Designing a minibinder against a bacterial DUF1905 domain

An arginine in a surface loop marks this site on the target, a bacterial DUF1905 domain-containing protein. It has another arginine next door, and beside the pair lies a hydrophobic patch bordered by more basic residues. The binder is a helical protein of 91 residues. All structures here are computed, and whether a mutation raises or lowers binding is a prediction that no measurement has checked.

Target sequence: MTSQKIKFQAKLLKNPDMDASYIEIPFDVEALFGKKRVLVDVLIDGFSYHGQLVRMKTECHILGVRREIRKSINKTYGDTVNIELKERIK

Starting binder: DREMEEEARFALESVEDLYREVEELQRRKKEPDPEIARKLEYIKRGIDEVRRILRAKRFFISALILLLPLWFAAMALIDKAERRLEEEAAQ

Here is the predicted structure of the unmutated complex.
């Protein structure tokens, strides 16, 4: 099965009760990847990192965007980011 | 049911990965940060509680409810640990 590369825009969100930043995935991850938890190679505004798409009593899957990444792209919650995802095998 | 158990186990794996990341960031410091260590232990207790729920093979919804705040707490702790490393390097 060929890995897909998926591109979209998302807004950086902050959990109102915690100081943690994430994005919401705007498509049905399980339908597309056939998995509930997906390891991905992420390209966010040109910066690469390894991430995980997870769902935990949330409407959609989420992807964490830690401080190191936000600093590298000079963005904060409320900002829009350009995302490219590709499933990472293993 | 089985679907809910799978979701909880996968979410637990993600929280455990984040927990290990905080441990790695703490190991990179010259002086351990006791506030981060305390919060890490709190997250560890939460992980252990979820493991107990999953071993009981009941109340999987309770595991999922616990995992969401643990995930966010671990993400926030990663951010704090990164900031503390940066502050240390600037001294």
């Amino acid at each position: 099965m060929t890995s897909q590369k998926i591109k979209f825009q998302a807004k950086l969100l902050k959990n109102p009760d915690m100081d943690a930043s994430y994005i919401e995935i705007p498509f049905d991850v399980e339908a597309l990847f056939g998995k509930k938890r997906v390891l991905v190679d992420v390209l966010i505004d040109g910066f690469s990192y390894h991430g995980q798409l997870v769902r935990m009593k949330t409407e959609c899957h989420i992807l964490g965007v830690r401080r190191e990444i936000r600093k590298s792209i000079n963005k904060t919650y409320g900002d829009t980011v350009n995302i490219e995802l590709k499933e990472r095998i293993k | 049911d089985r679907e809910m158990e799978e979701e909880a186990r996968f979410a637990l794996e993600s929280v455990e990965d984040l927990y290990r990341e905080v441990e790695e960031l703490q190991r990179r410091k010259k002086e351990p940060d006791p506030e981060i260590a305390r919060k890490l232990e709190y997250i560890k207790r939460g992980i252990d509680e979820v493991r107990r729920i999953l071993r009981a093979k009941r109340f999987f919804i309770s595991a999922l409810i616990l995992l969401l705040p643990l995930w966010f707490a671990a993400m926030a702790l990663i951010d704090k640990a990164e900031r503390r490393l940066e502050e240390e390097a600037a001294q």

That arginine is the target's R66, and the starting binder surrounds it with E21, M75, I78 and E82. The binder's third helix also lays W71 and F72 over the hydrophobic patch around target Y22, while its first helix runs past target K36, R37, Q52 and M56. Each mutant is made from the running best, initially the starting binder, and all mutations are in the binder.

In comparison to the running best, the mutant carrying F10→A and S14→A in the first helix shows a large predicted gain in affinity. Alanine at 10 still touches target K36 and R37, so the ring is not needed to reach them. At 14, the serine's hydrogen bond to target Q52 gives way to one from the backbone, and the alanine rests against target V54. A few contacts disappear elsewhere, including the hydrogen bond from binder D17 to target Q52. Smaller side chains may let the helix seat better, though neither mutation can be credited alone. This mutant becomes the running best.

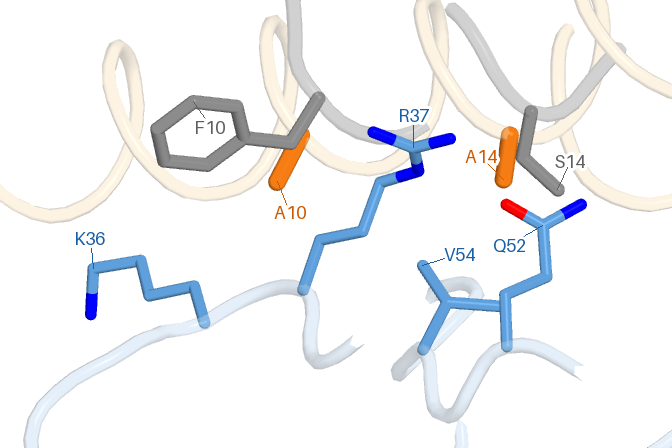
F10→A and S14→A near target K36, R37, Q52 and V54, with old side chains gray, new ones orange and target residues blue. Dashes in these pictures mark polar contacts in a single prediction; a bond that most other predictions lack is treated as absent in the text.

D79→G, in the third helix, is predicted to weaken binding greatly. The aspartate lies against target R67, hydrogen-bonds to its backbone and forms a salt bridge with target R70. Glycine does none of this and only grazes target R66, whose salt bridge with binder E82 also goes. The likely cost is the loss of a polar anchor, perhaps compounded by glycine's poor fit in helices. D79 stays.

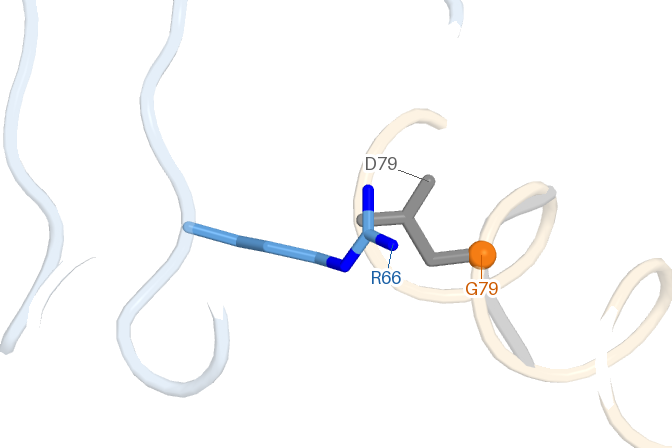
D79→G beside target R66, with the old binder laid onto the new pose.

If A11→S and I78→V are introduced, binding is expected to weaken. Serine keeps the first helix in contact with target M56 and adds a hydrogen bond to the backbone of target R55, while valine still meets target R66. However, binder A14 loses its hold on target Q52 and V54, and binder W71 leaves target Y22. An added hydrogen bond need not pay for disturbed packing, and the pair is dropped.

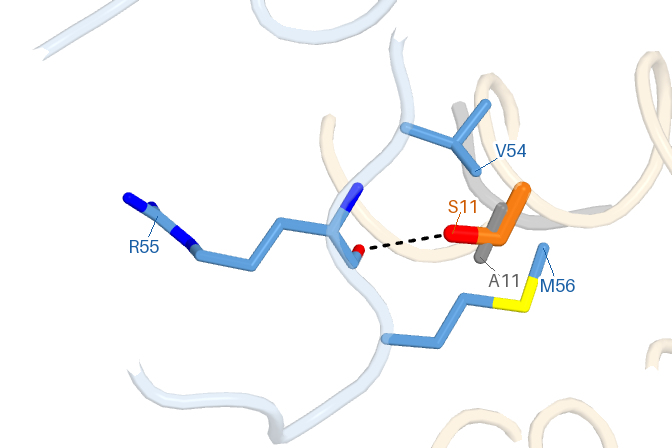
A11→S with target V54, R55 and M56.

Compared with the running best, the binder carrying E13→M shows about the same predicted affinity. This first-helix glutamate both leans on target R37 and forms a salt bridge with it, whereas methionine keeps only the packing. The charge seems dispensable, possibly because binder D17 also pairs with that arginine. The running best is unchanged.

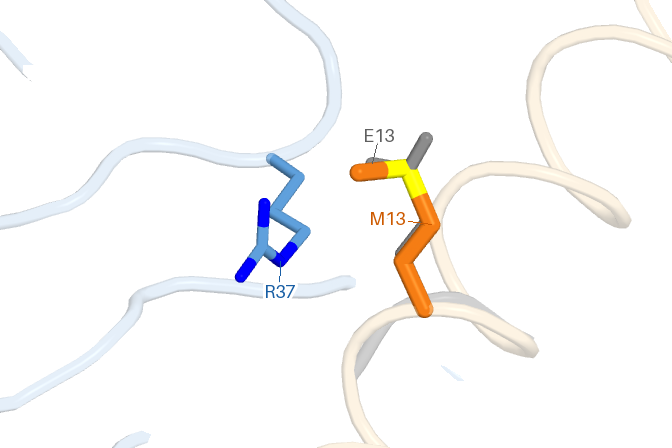
E13→M next to target R37.

Combining D79→Y with E82→Q sharply weakens predicted binding. The two third-helix acids had formed salt bridges with target R70 and R66, respectively, and hydrogen bonds to the nearby backbone. The mutant cannot be placed reliably on the target, so there are no new contacts to read. Removing both charges and adding a ring plausibly spoils the fit to this basic stretch. Neither mutation is kept.

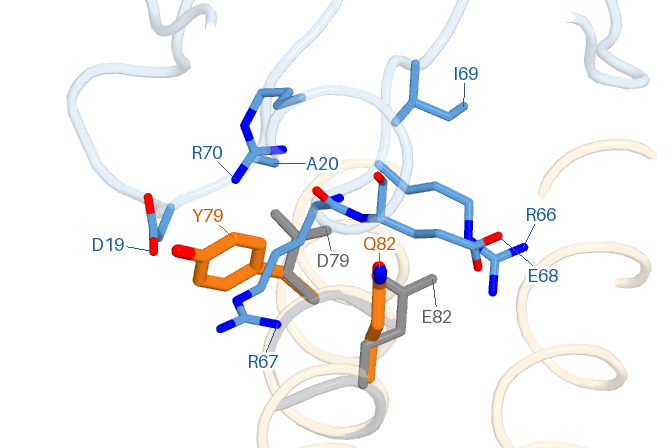
D79→Y and E82→Q laid onto the earlier design's pose, near target D19, R66, R67, E68 and R70.

With A14→D and I78→K, binding is expected to become much weaker. Again the model finds no dependable arrangement. From the old contacts, we can infer that aspartate brings a charge to where alanine met the hydrophobic target V54, and that lysine puts a positive charge beside target R66. Either could be responsible, and both are discarded.

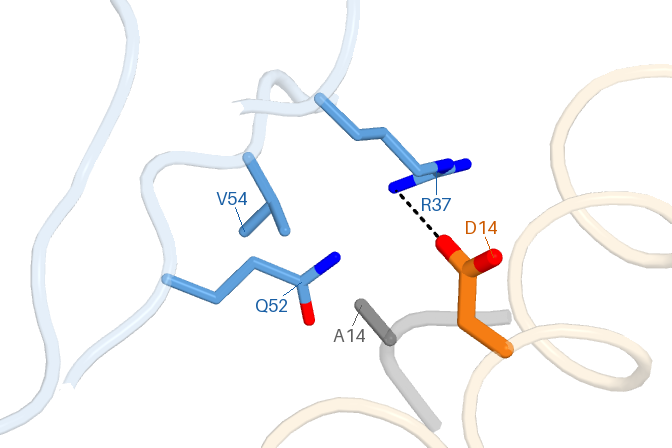
A14→D among target R37, Q52 and V54.

Relative to the running best, the D79→E mutant shows a large computed loss of affinity. Glutamate preserves the salt bridge with target R70 and lies against R66 and R67. But it loses the hydrogen bond to the R67 backbone and brings its charge close to target D19. One extra methylene separates these side chains, which suggests that this position needs the right reach as well as the right charge. Aspartate is retained.

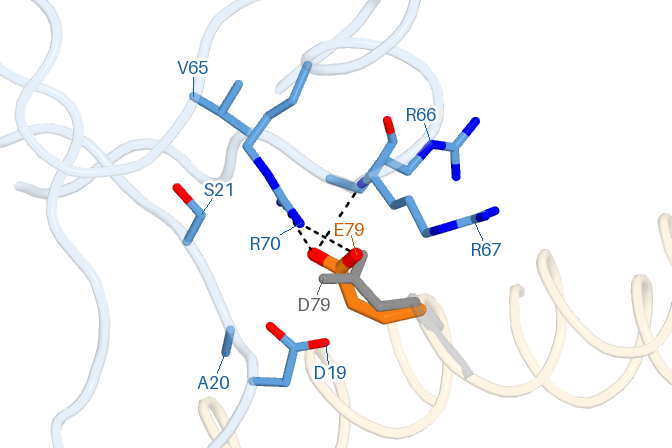
D79→E with target D19, R66, R67 and R70.

A11→W together with A14→V is predicted to weaken binding severely. The alanines sit close against target M56 and V54, and their replacements yield no trustworthy model of the complex. Crowding is a reasonable guess, since tryptophan is very large and valine branches right beside the backbone. Both alanines remain.

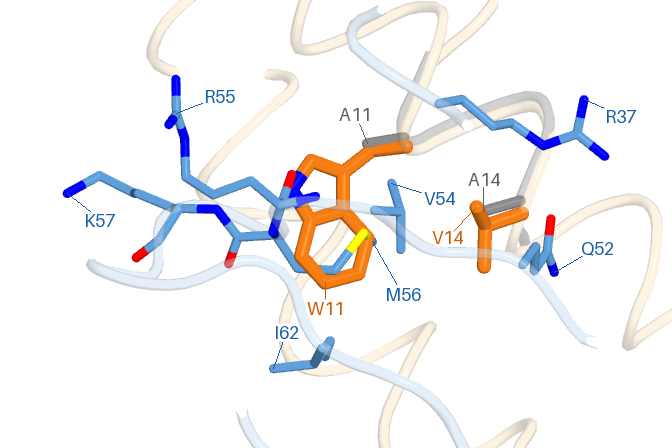
A11→W and A14→V laid onto the earlier design's pose, near target Q52, V54, R55 and M56.

If Y42→E is introduced, predicted binding stays about the same. This position is in the second helix, and neither side chain makes a lasting contact with the target. Extra negative charge away from the interface seems to offer little, and the mutation is not adopted.

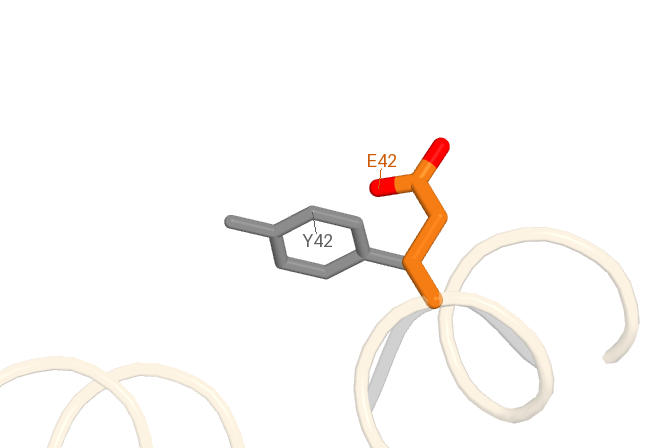
Y42→E, with no target residue close enough to be drawn.

Against the running best, the binder carrying M4→D shows a predicted gain in affinity. The methionine, near the start of the first helix, has no stable contact, but aspartate forms a salt bridge with target K57. Binder E7 also gains a hydrogen bond to that lysine's backbone, and binder L64 and L67 settle against target M56. Here the added acid has a partner within reach, which probably helps draw this end of the binder in. This is the new running best.

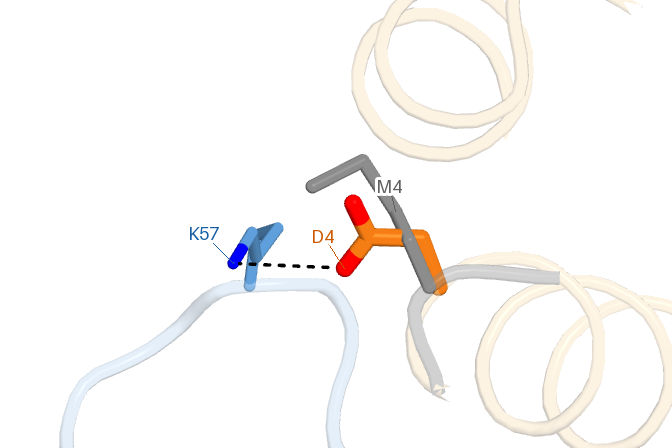
M4→D and target K57.

The combination of E13→M, R83→K and R84→L has essentially no effect on predicted binding. Methionine again trades away the salt bridge with target R37 while staying in contact. In the third helix, lysine at 83 still touches target R67 without the close approach of like charges that arginine made, and position 84 engages nothing before or after. Any relief of repulsion brings no net benefit, so the running best stands.

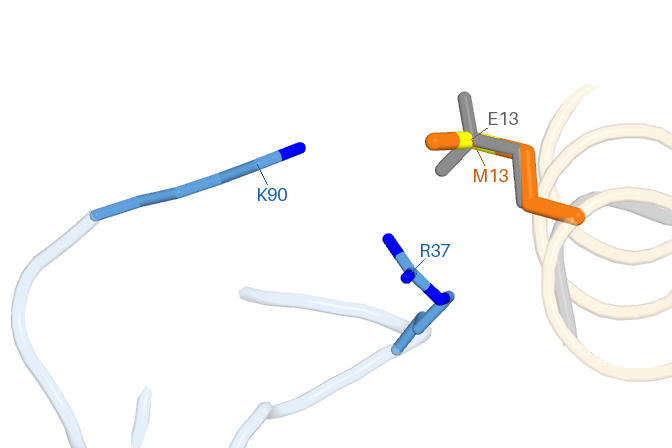
E13→M with target R37 and K90.

If E13→H, D79→W and E82→W are introduced, binding is expected to fall steeply. These acids had paired with target R37, R70 and R66, and without them the binder's position is too uncertain to describe. Since the charge at 13 has proved expendable, suspicion falls mainly on the tryptophans, although histidine is not tested separately. The mutant is set aside.

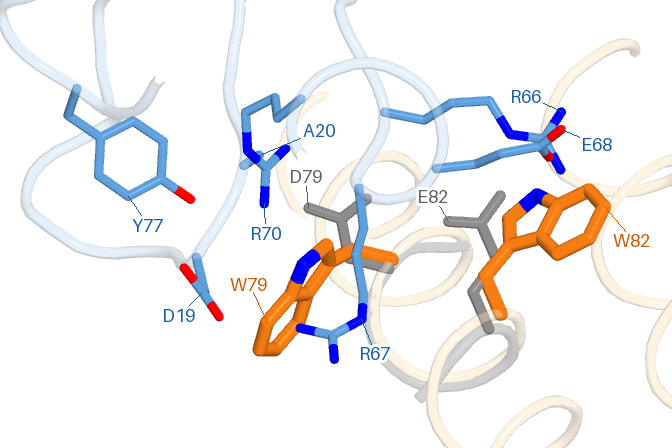
D79→W and E82→W laid onto the earlier design's pose, near target D19, R66, R67, E68 and R70.

Next to the running best, the mutant with E13→M and A73→M shows little change in predicted affinity. Position 13 behaves as before. In the third helix, alanine at 73 only brushes target M18, and methionine makes fuller contact. Meanwhile, target Q52 swaps its hydrogen bond from binder A14 to binder D17. The added hydrophobic contact gives no overall advantage, and the pair is not carried forward.

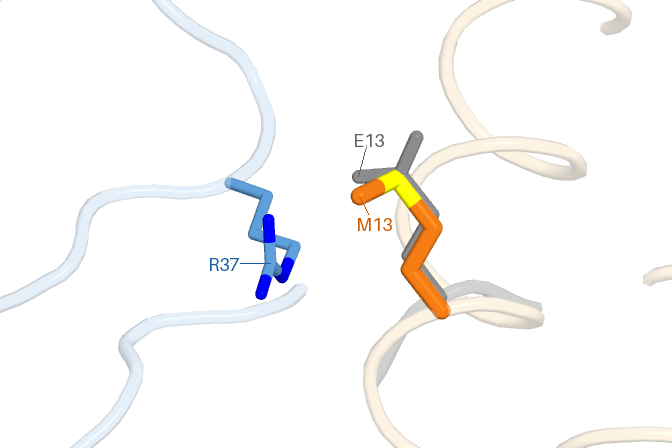
E13→M beside target R37.

Together, E13→M, E21→I and L68→K improve predicted binding. M13 stays against target R37, while isoleucine at 21 gives up the salt bridge with target R66 and finds no replacement. Lysine at 68, in the third helix, keeps the leucine's contact with target M56, presumably through its hydrocarbon stem, but not that with T58. Binder E7 gains a salt bridge with target K36, though it nears target E30, and binder D4, E7 and I61 lose contacts with target K57. These exchanges do not readily explain the gain. E13→M was neutral alone earlier, which points toward the other mutations without separating them. All three enter the running best.

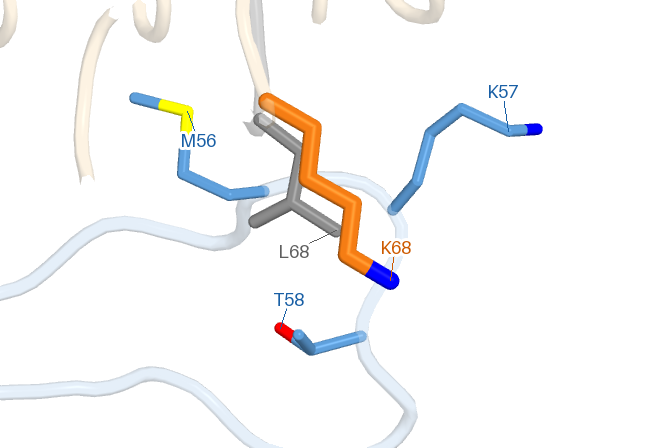
L68→K with target M56, K57 and T58.

If L67→Y and A73→G are introduced into the third helix, binding is predicted to weaken. Tyrosine lies more fully against target M56 than leucine did, and glycine, like alanine, only skims target M18. Binder E7, however, loses its salt bridge with target K36. That loss or a glycine-loosened helix could outweigh the extra packing. Neither mutation is retained.

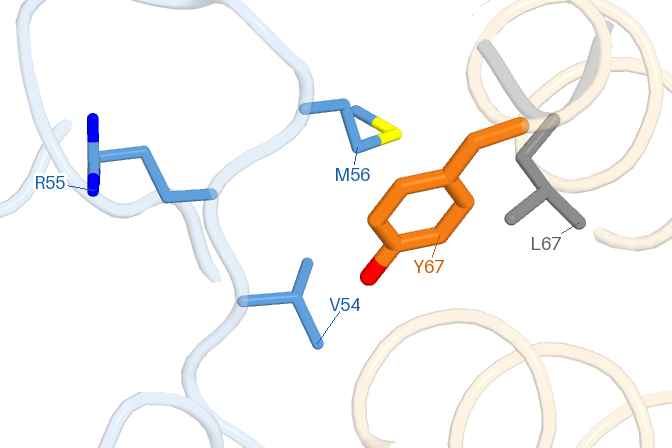
L67→Y near target V54, R55 and M56.

In comparison to the running best, the binder carrying A11→E and L67→F shows a large predicted loss of affinity. Glutamate still touches target M56, but phenylalanine loses even the leucine's light contact with it. Binder E7 again parts from its salt bridge with target K36, and binder A10 leaves target R37. A long, charged side chain in alanine's place may displace the first helix, though the ring could share the blame. The running best holds.

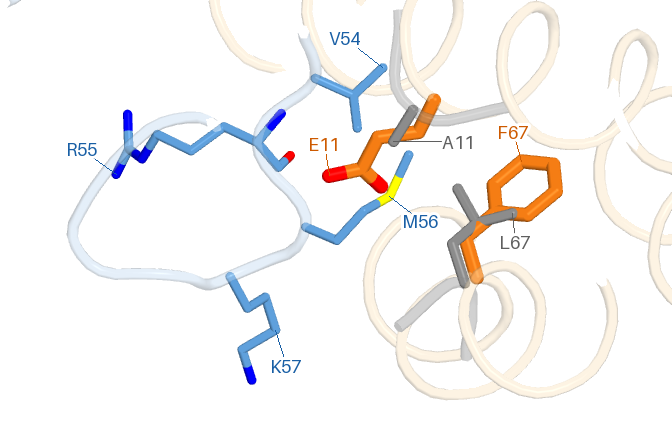
A11→E and L67→F with target V54, R55, M56 and K57.

E82→D has no clear effect on predicted binding. The shorter acid gives up the salt bridge with target R66 and the hydrogen bonds to the backbone of target R67 and E68. In return, it pairs with the R67 side chain and escapes the like charge of E68, although binder R83 now comes close to R67. With neighbouring arginines on offer, either acid can apparently find a partner. Glutamate stays.

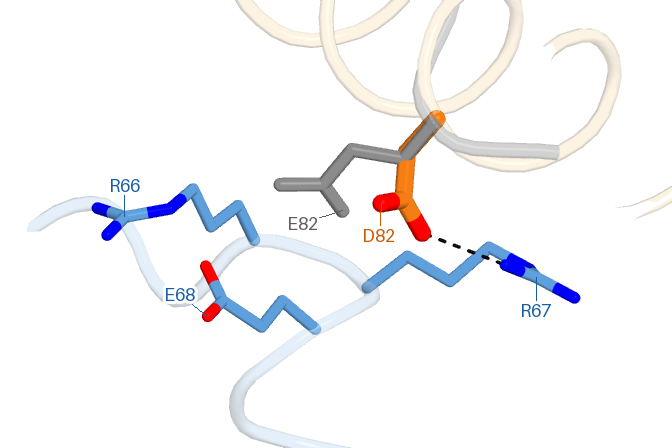
E82→D among target R66, R67 and E68.

The best design overall carries M4→D, F10→A, E13→M, S14→A, E21→I and L68→K. Its interface is modelled with confidence, and it is predicted to bind far better than the starting binder.

Final binder: DREDEEEARAALMAVEDLYRIVEELQRRKKEPDPEIARKLEYIKRGIDEVRRILRAKRFFISALILLKPLWFAAMALIDKAERRLEEEAAQ

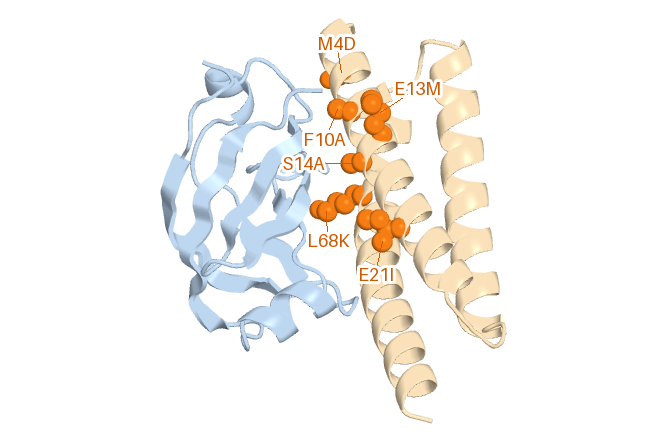
The final complex, with the target pale blue, the binder pale orange and side chains that differ from the start as orange spheres.

What does this target want from a binder? The predictions favor acids facing target R66, R67 and R70. Binder position 79 is the clearest case, needing aspartate and tolerating neither glycine nor glutamate, while 82 accepts either acid. Binder W71, F72 and M75 cover the patch around target M18, Y22, I62 and G64, and I78 rests against target R66. The first three were never mutated, so their importance is inferred from structure alone.

Along the first helix, the predictions favor alanines at 10, 11 and 14, facing target K36, R37, V54 and M56, though that evidence comes from paired mutations. Acids at 3, 7 and 17 meet the target's basic rim. Aspartate at 4 helps when introduced, but its salt bridge is absent from the final model. Position 13 takes glutamate or methionine, and I21 and K68 are favored as part of a set. The combinations to avoid are those that put bulk or charge at 11 and 14, rings in place of the acids at 79 and 82 or the leucine at 67, or lysine at 78 beside the target's arginines.